# Designing a nanobody against ribonuclease P protein component 4

The target is ribonuclease P protein component 4 from Candidatus Micrarchaeota.

Target sequence: MDSRRKNIIKSSVSSSIEKLLNQSRTAYSDGNLTRSIRYVRMAFELLKKHKVKLPAELKNSFCRKCCLIWIPDKTLKIKFDTKNNCLRVVCNCGYSKRL

Starting nanobody, numbered sequentially along the chain: QVQLQESGGGLVQAGGSLRLSCAASGNISIFVRMGWYRQAPGKERELVASILINGRIDYADSVKGRFTISRDNAKNTVYLQMNSLKPEDTAVYYCAAKDAGRPVRIDGDEDDYDYWGQGTQVTVSS

This is the structural model for those sequences.
């Protein structure tokens, strides 16, 4: 497959993922958490299918375990891990990752 | 404000089956995680199965292949189908739910739930 065509497809898919995550945030703010989670699931399926590498800000915008959209102080907390001297994101589902 | 009520427990012979149900009532909540726990006399309460709102499931090793968890989001209900029951499965079974809008109390604690049911007795005779 032509490498130029592969790059165009990944760029288009990456744009679609960003749109889905924005739609998820909108659904969350409208009080429709079920739809918000569905948008994150769709974005995550595209990510897996096309093996797109997301920039850090998009990777840190949703929970990979439960598909909850991450909105600071609403669906996650950021905590300092004194044992490992690092920052952690803690999802309301209990999933935690290092920043 | 949210109440969880288990049903479907009882007495059954070894090798038998039971289906537990847990219905949520009260304030409308969306549960990011629901689970079944059990506590046998003199033992610590332990996870049996949990299910996330996106469908991801986790089972205790002792029940894999015999128990099936499922949920009906429209009815705010979680189920536990228990097949091939053994006397070791005898316990009080508790339903638990984690509110999507509430933080966990301890980082990474996947046993941290906001609501618990009163429990239903399951007794498996030999």
């Amino acid at each position: 497959m032509d490498s130029r065509r592969k790059n165009i497809i990944k760029s288009s898919v990456s744009s679609s993922i960003e749109k889905l995550l924005n739609q998820s945030r909108t659904a969350y703010s409208d009080g429709n958490l079920t739809r918000s989670i569905r948008y994150v699931r769709m974005a995550f399926e595209l990510l897996k299918k096309h093996k797109v590498k997301l920039p850090a800000e998009l990777k840190n915008s949703f929970c990979r375990k439960c598909c909850l959209i991450w909105i600071p102080d609403k669906t996650l907390k950021i905590k300092f891990d004194t044992k490992n001297n690092c920052l952690r994101v803690v999802c309301n589902c209990g999933y935690s990752k290092r920043l | 404000q949210v109440q969880l009520q288990e049903s479907g427990g009882g007495l059954v012979q070894a090798g038998g089956s039971l289906r537990l149900s847990c219905a949520a009532s009260g304030n409308i909540s969306i549960f990011v995680r629901m689970g079944w726990y059990r506590q046998a006399p003199g033992k610590e309460r332990e996870l049996v199965a949990s299910i996330l709102i996106n469908g991801r499931i986790d089972y205790a090793d002792s029940v894999k292949g015999r128990f099936t968890i499922s949920r009906d989001n429209a009815k705010n209900t979680v189920y536990l189908q228990m097949n091939s029951l053994k006397p070791e499965d005898t316990a009080v079974y508790y339903c638990a739910a984690k509110d999507a809008g509430r933080p966990v109390r301890i980082d990474g604690d996947e046993d941290d739930y906001d609501y618990w049911g009163q429990g239903t007795q399951v007794t498996v005779s030999s």

All structures and binding effects here are computed estimates that only experiments could confirm.

## The CDR loops along the target's cysteine loops

What does L52Y+V104I do, given that the binder's L52 in CDR2 rests on target K65 and C66, while V104 in CDR3 grazes the stretch from V90 to G94? The pair underperforms the starting design in silico. Its placement is uncertain, so contacts cannot explain why.

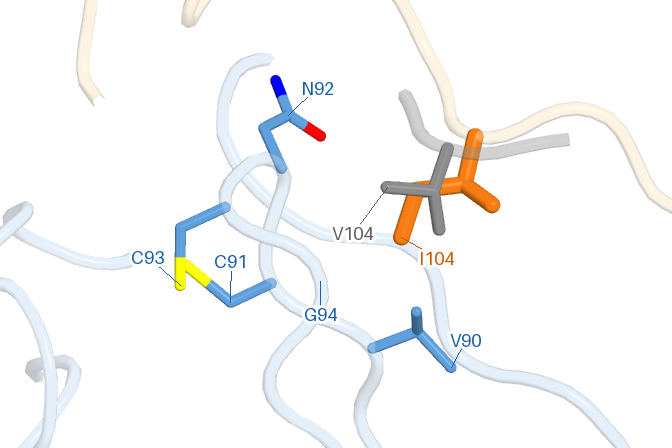
V104I overlaid on the earlier pose near target V90 to G94, with the old side chain gray, the new one orange and target residues blue. Here and below, any dashes link polar atoms that lie close in one sampled model; the discussion ignores those that don't recur across predictions.

In CDR3, P103 lies against target K77, and D107 touches V90 and forms a salt bridge with K79. How does P103H+D107W fare? It is predicted to impair binding. No reliable pose emerges, though losing proline's rigidity or aspartate's charge could be costly.

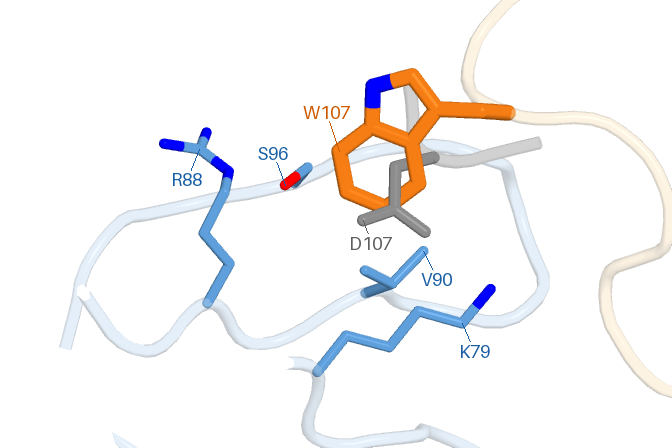
D107W overlaid on the earlier pose near target K79 and V90.

What about I30K+R56K, where I30 in CDR1 leans on target L33 and R56 in CDR2 on K65? Predicted affinity increases, and this becomes the running best. K30 only brushes L33, but K56 hydrogen-bonds to the K65 backbone, and the binder's R102 gains a backbone hydrogen bond to N92. These bonds may outweigh the lost packing, though neither substitution is tested alone.

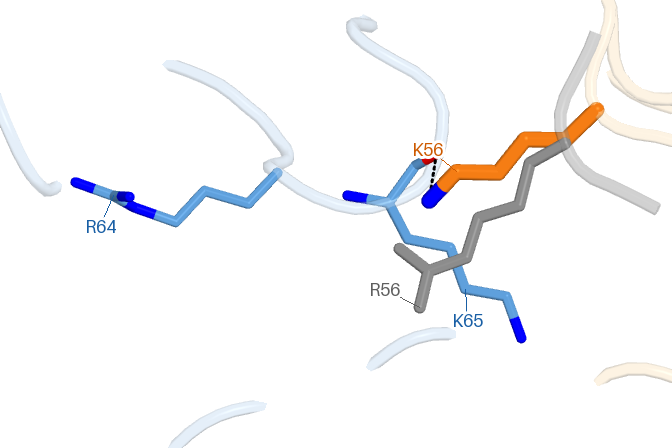
R56K beside target R64 and K65.

The binder's N54 hydrogen-bonds to the K65 backbone and contacts C66 and C67, while G101 skims target Y28, K74 and N92. What follows from N54E+G101N? The variant is a poorer predicted binder. N101 hydrogen-bonds to Y28 and E54 reaches R41, but the bonds from binder positions 54, 56 and 102 disappear. Glutamate lacks asparagine's donor group, which may loosen the hold on K65.

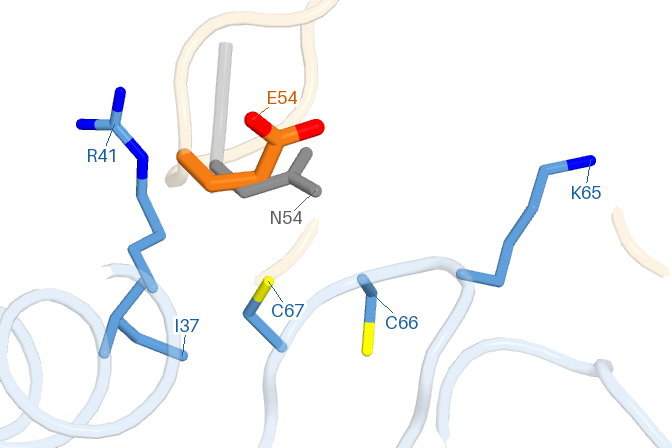
N54E among target R41, K65, C66 and C67.

How does S29I+I53V+P103R compare? The binder's I53 sits on the helical residues L33 and I37, whereas S29 only just meets L33 and T34, and P103 now merely grazes K77 and N92. Predicted affinity decreases sharply. Without a trustworthy pose the cause is open, although valine would offer the helix less nonpolar surface.

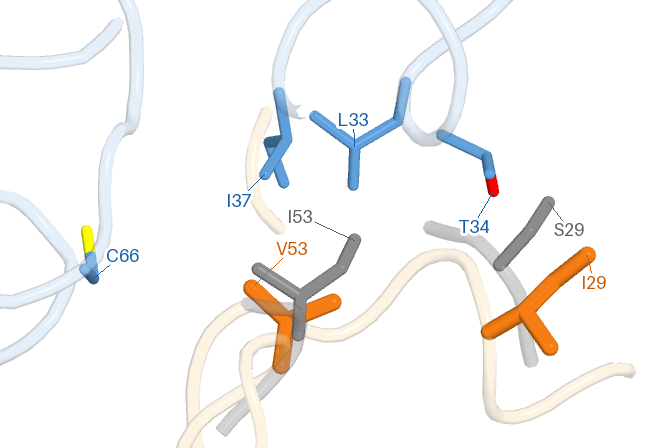
I53V and S29I near target L33, T34 and I37.

What happens with G101N+V104Q, which replaces the glycine near target Y28 and the valine against G94? Predicted binding is essentially unchanged, and the running best stays. N101 again bonds to Y28, while Q104 adds a backbone hydrogen bond to K77 and contacts V90, N92 and G94. The extra contacts do not explain the level result.

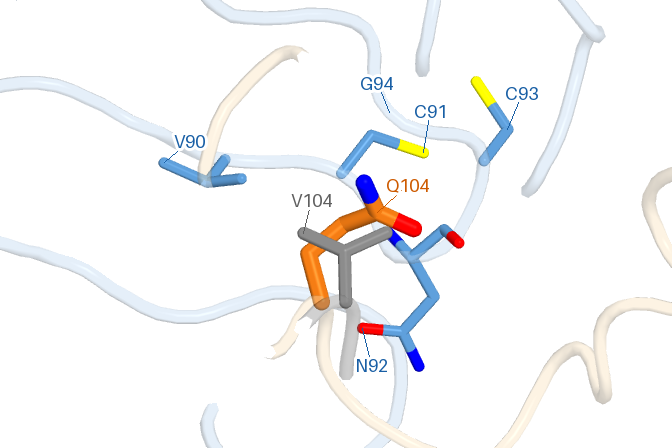
V104Q along target V90 to G94.

## Around K65 and the strand at V90

The binder's L52 covers K65 and C66, and K56 bonds to the K65 backbone. What does L52Y+K56N bring? It outperforms the running best in silico and replaces it. Y52 extends to C93, N56 keeps the backbone bond, and the binder's D58 takes over the salt bridge to K65 from E110. Binder K98 and A100 also settle against N92 and L33, respectively. A broader ring and less positive charge beside target R64 and K65 plausibly help. L52Y also appeared in the first step, so its context evidently matters.

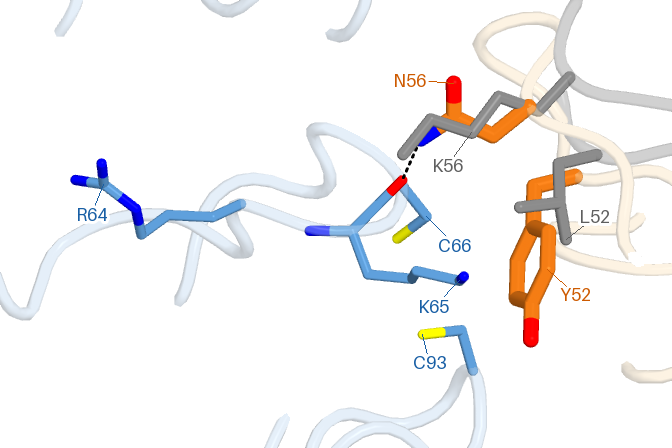
L52Y and K56N near target R64, K65, C66 and C93.

How does N56K+G101N+V104I do? N56 holds the K65 backbone, G101 hovers near Y28, and V104 now contacts V90 and N92 with a backbone bond to K77. The combination is predicted to impair binding severely. N101 bonds to and lies against Y28, and I104 keeps valine's contacts while adding G94, but K56 loses the backbone bond. Returning a positive charge beside K65 is the likely liability.

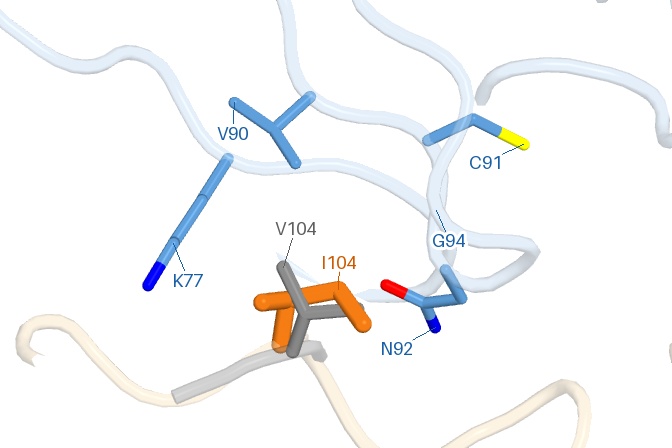
V104I near target K77, V90, N92 and G94.

And what of G101N+V104I+R105P, which pairs the same CDR3 substitutions with replacement of an arginine that only brushes target K77? This is a better predicted binder and becomes the running best. N101 engages Y28, and I104 rests on V90 and N92, though without the K77 bond. P105 makes no lasting contact, but neighbouring P103 settles onto K77 and N92, while D107 stops leaning on K79. Proline may stiffen the loop helpfully. The contrast with the previous step could reflect keeping N56, adding P105, or both.

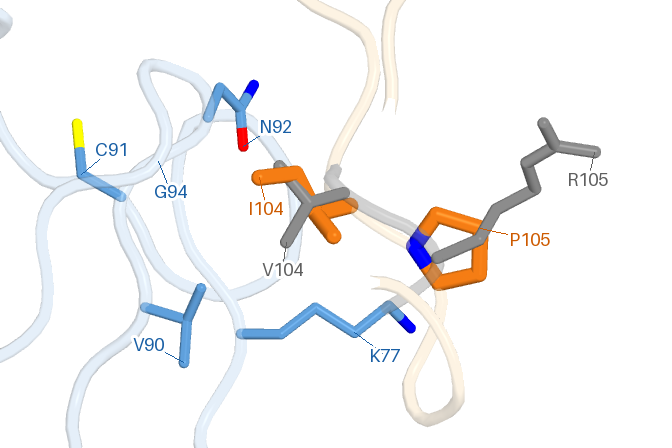
V104I and R105P near target K77, V90 and N92.

## The patches around L68, Y28 and R41

In CDR1, V32 nestles against target C66, L68 and C93, while R102 in CDR3 skims K74 and N92. What does V32I+R102H change? The variant performs about equally in silico and is not kept. I32 meets the same residues and H102 scarcely reaches N92, suggesting that both positions have some latitude.

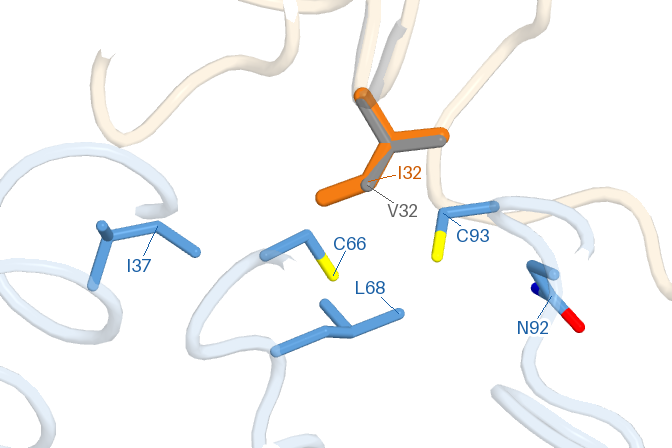
V32I against target C66, L68 and C93.

What comes of Y52E+N101F, replacing the ring over K65, C66 and C93 and the amide bonded to Y28? Predicted affinity falls steeply. E52 forms a salt bridge with K65 but gives up the ring's packing, and F101 contacts Y28, G31 and L33 without asparagine's hydrogen bond. Despite new backbone bonds from binder D99 and A100, the contacts of V32 with L68, I53 with L33 and N54 with R41 vanish. A charge pair seems a poor exchange for covering the cysteines.

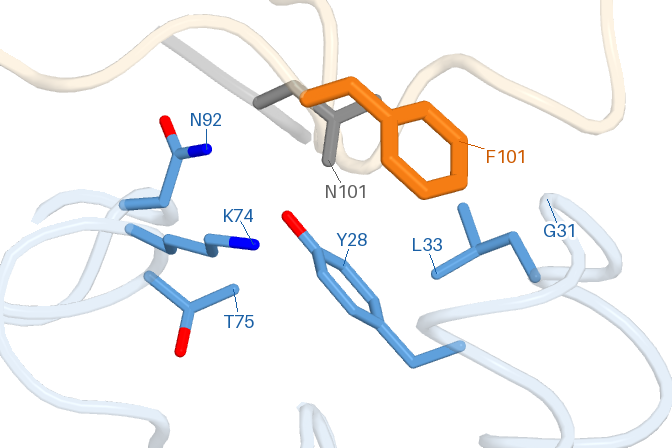
N101F near target Y28, G31 and L33.

The binder's S29 grazes L33 and T34, N54 contacts R41, C66 and C67 while bonding to the K65 backbone, and E110 touches G94. Where does S29D+N54R+E110M land? It underperforms badly in silico. D29 and M110 keep their predecessors' contacts, and R54 retains the backbone bond but trades R41 for packing against K65. Arginine may be repelled in this basic patch, though the other substitutions could contribute.

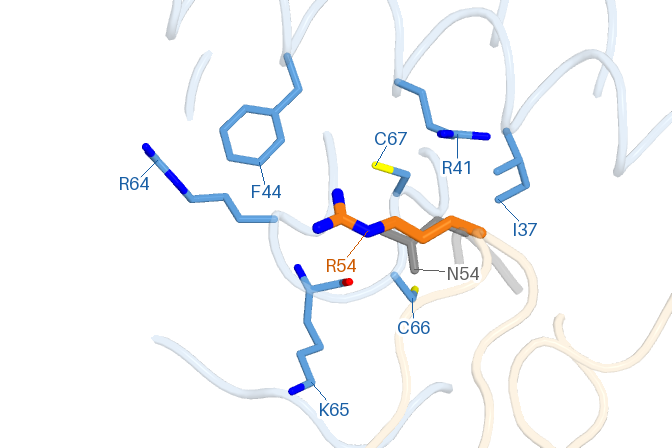
N54R among target R41, K65, C66 and C67.

What is the effect of K30L+N54D+R102N, which alters that same asparagine and the light contacts of K30 with L33 and R102 with K74 and N92? The result is a much poorer predicted binder, with no dependable pose to explain it. Aspartate cannot donate asparagine's hydrogen bond, which is one possible cause.

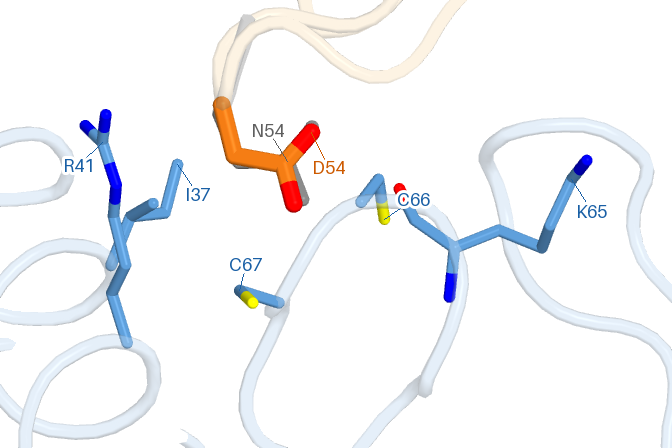
N54D near target R41, K65, C66 and C67.

## CDR2 and its neighbours across the interface

Target K65 is held through its backbone by N56 and through its charge by D58. How does N56Y+D58Y perform? Predicted affinity decreases greatly. Y56 simply leans on K65 and Y58 finds no stable partner. Y52 gains a hydrogen bond to K65, but V32 loses L68. The rings apparently cannot replace the polar interactions they remove.

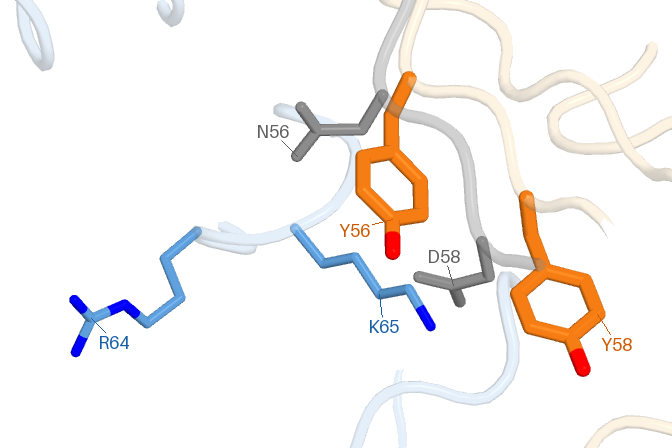
N56Y and D58Y beside target R64 and K65.

What does V32I+I53R+A100I do? V32 meets C66, L68 and C93, I53 covers L33 and I37, and A100 touches L33 with a backbone bond to N92. The set is predicted to impair binding. I32 keeps its contacts, R53 adds a hydrogen bond to T34, and I100 reaches L68. However, binder N54 slips off R41 and C67 as it bonds to the C66 backbone, and N101 no longer lies against Y28. The added bulk may displace these neighbours.

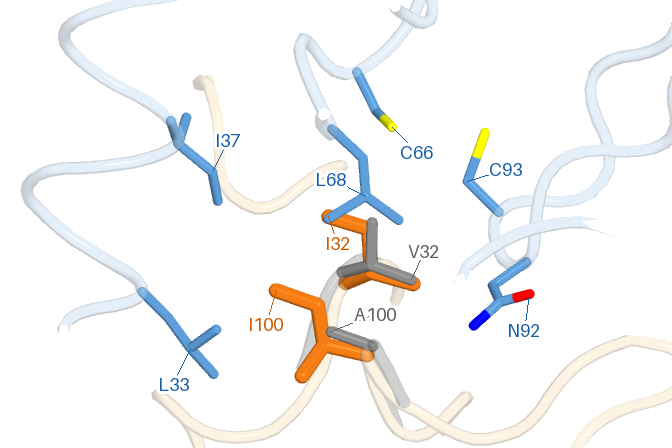
A100I and V32I near target L33, C66, L68 and C93.

The binder's Y52 spans K65, C66 and C93, I104 rests on V90 and N92, and G108 just reaches K79. How does Y52H+I104L+G108R turn out? It underperforms by a wide margin in silico. The binding geometry is too uncertain to assign blame, although arginine near K79 would bring like charges together.

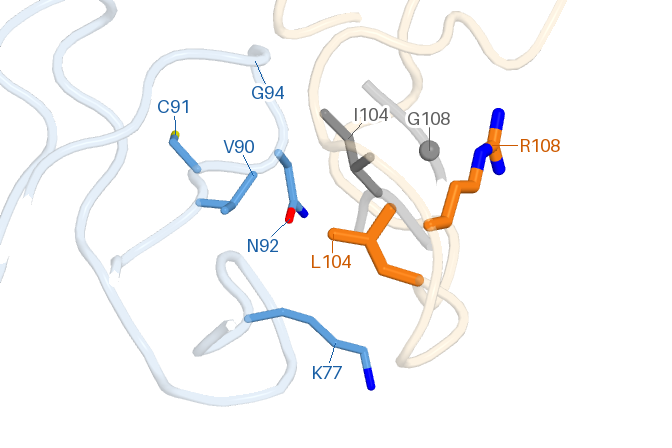
I104L and G108R overlaid on the earlier pose near target K77, V90 and N92.

What happens when Y52F+D58V removes the hydroxyl from that ring and replaces the aspartate paired with K65? Predicted affinity decreases. F52 keeps tyrosine's contacts, while V58 hardly reaches K65, so the lost salt bridge is the likelier cause.

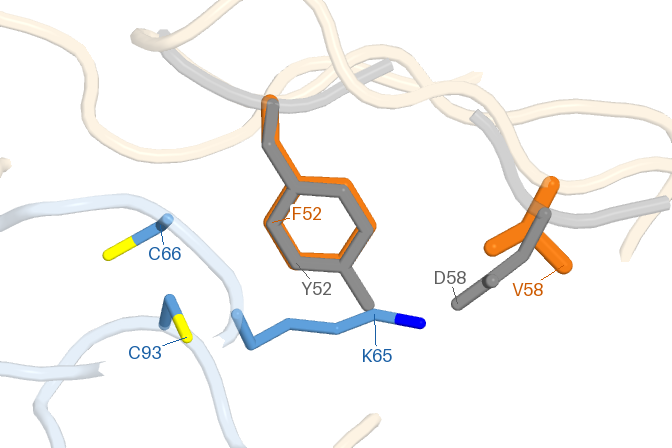
Y52F and D58V near target K65, C66 and C93.

And how does Y52F+R102T fare, with the same ring substitution and a change to the arginine skimming K74 and N92? Predicted binding holds about level, and the running best stays. Both new residues reproduce the old contacts. The hydroxyl therefore seems dispensable, which further implicates D58V in the previous step.

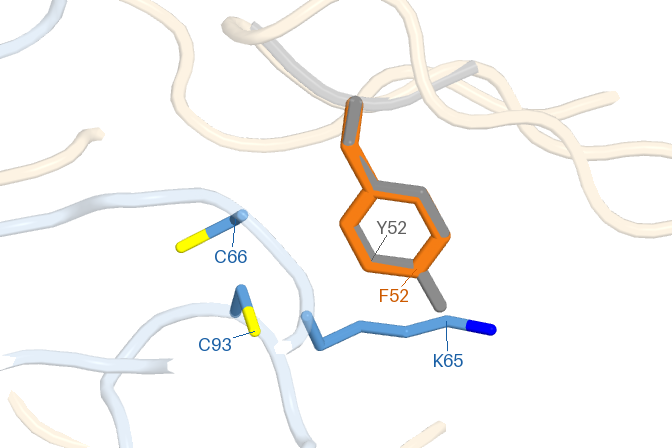
Y52F against target K65, C66 and C93.

## What the target wants from a binder

The best design carries I30K+L52Y+R56N+G101N+V104I+R105P. It is a far better predicted binder than the start, and its interface is modelled with confidence.

Its sequence: QVQLQESGGGLVQAGGSLRLSCAASGNISKFVRMGWYRQAPGKERELVASIYINGNIDYADSVKGRFTISRDNAKNTVYLQMNSLKPEDTAVYYCAAKDANRPIPIDGDEDDYDYWGQGTQVTVSS

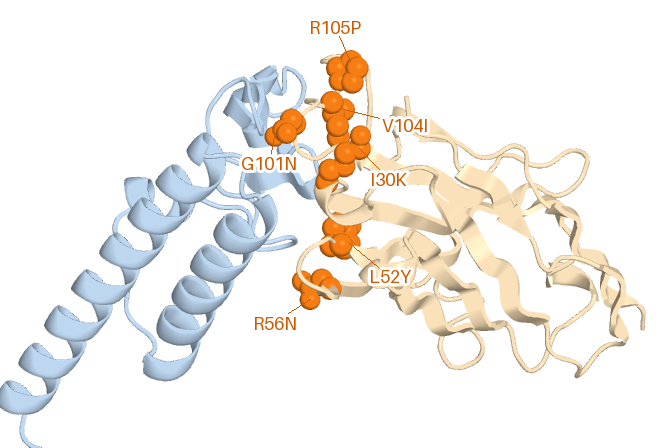
The whole final complex, with the target pale blue, the binder pale orange and side chains that differ from the start as orange spheres.

The predictions favor a CDR2 built around target K65: tyrosine or phenylalanine at binder position 52 to cover C66 and C93, asparagines at 54 and 56 to bond to the K65 backbone, and aspartate at 58 to pair with its charge. They also favor nonpolar contacts, with valine or isoleucine at 32 against L68 and isoleucine at 53 against L33 and I37, while R33 bonds to the C93 backbone.

In CDR3, the favored arrangement has a small A100 bonded through its backbone to target N92, N101 on Y28, P103 against K77, and I104 on V90 followed by P105. Position 102 appears tolerant.

The predictions disfavor charged residues at 54, a return to lysine at 56, loss of the acid at 58, glutamate or histidine at 52, and added bulk at 53 and 100 together. Since every step combines substitutions, these preferences for individual positions remain inferences.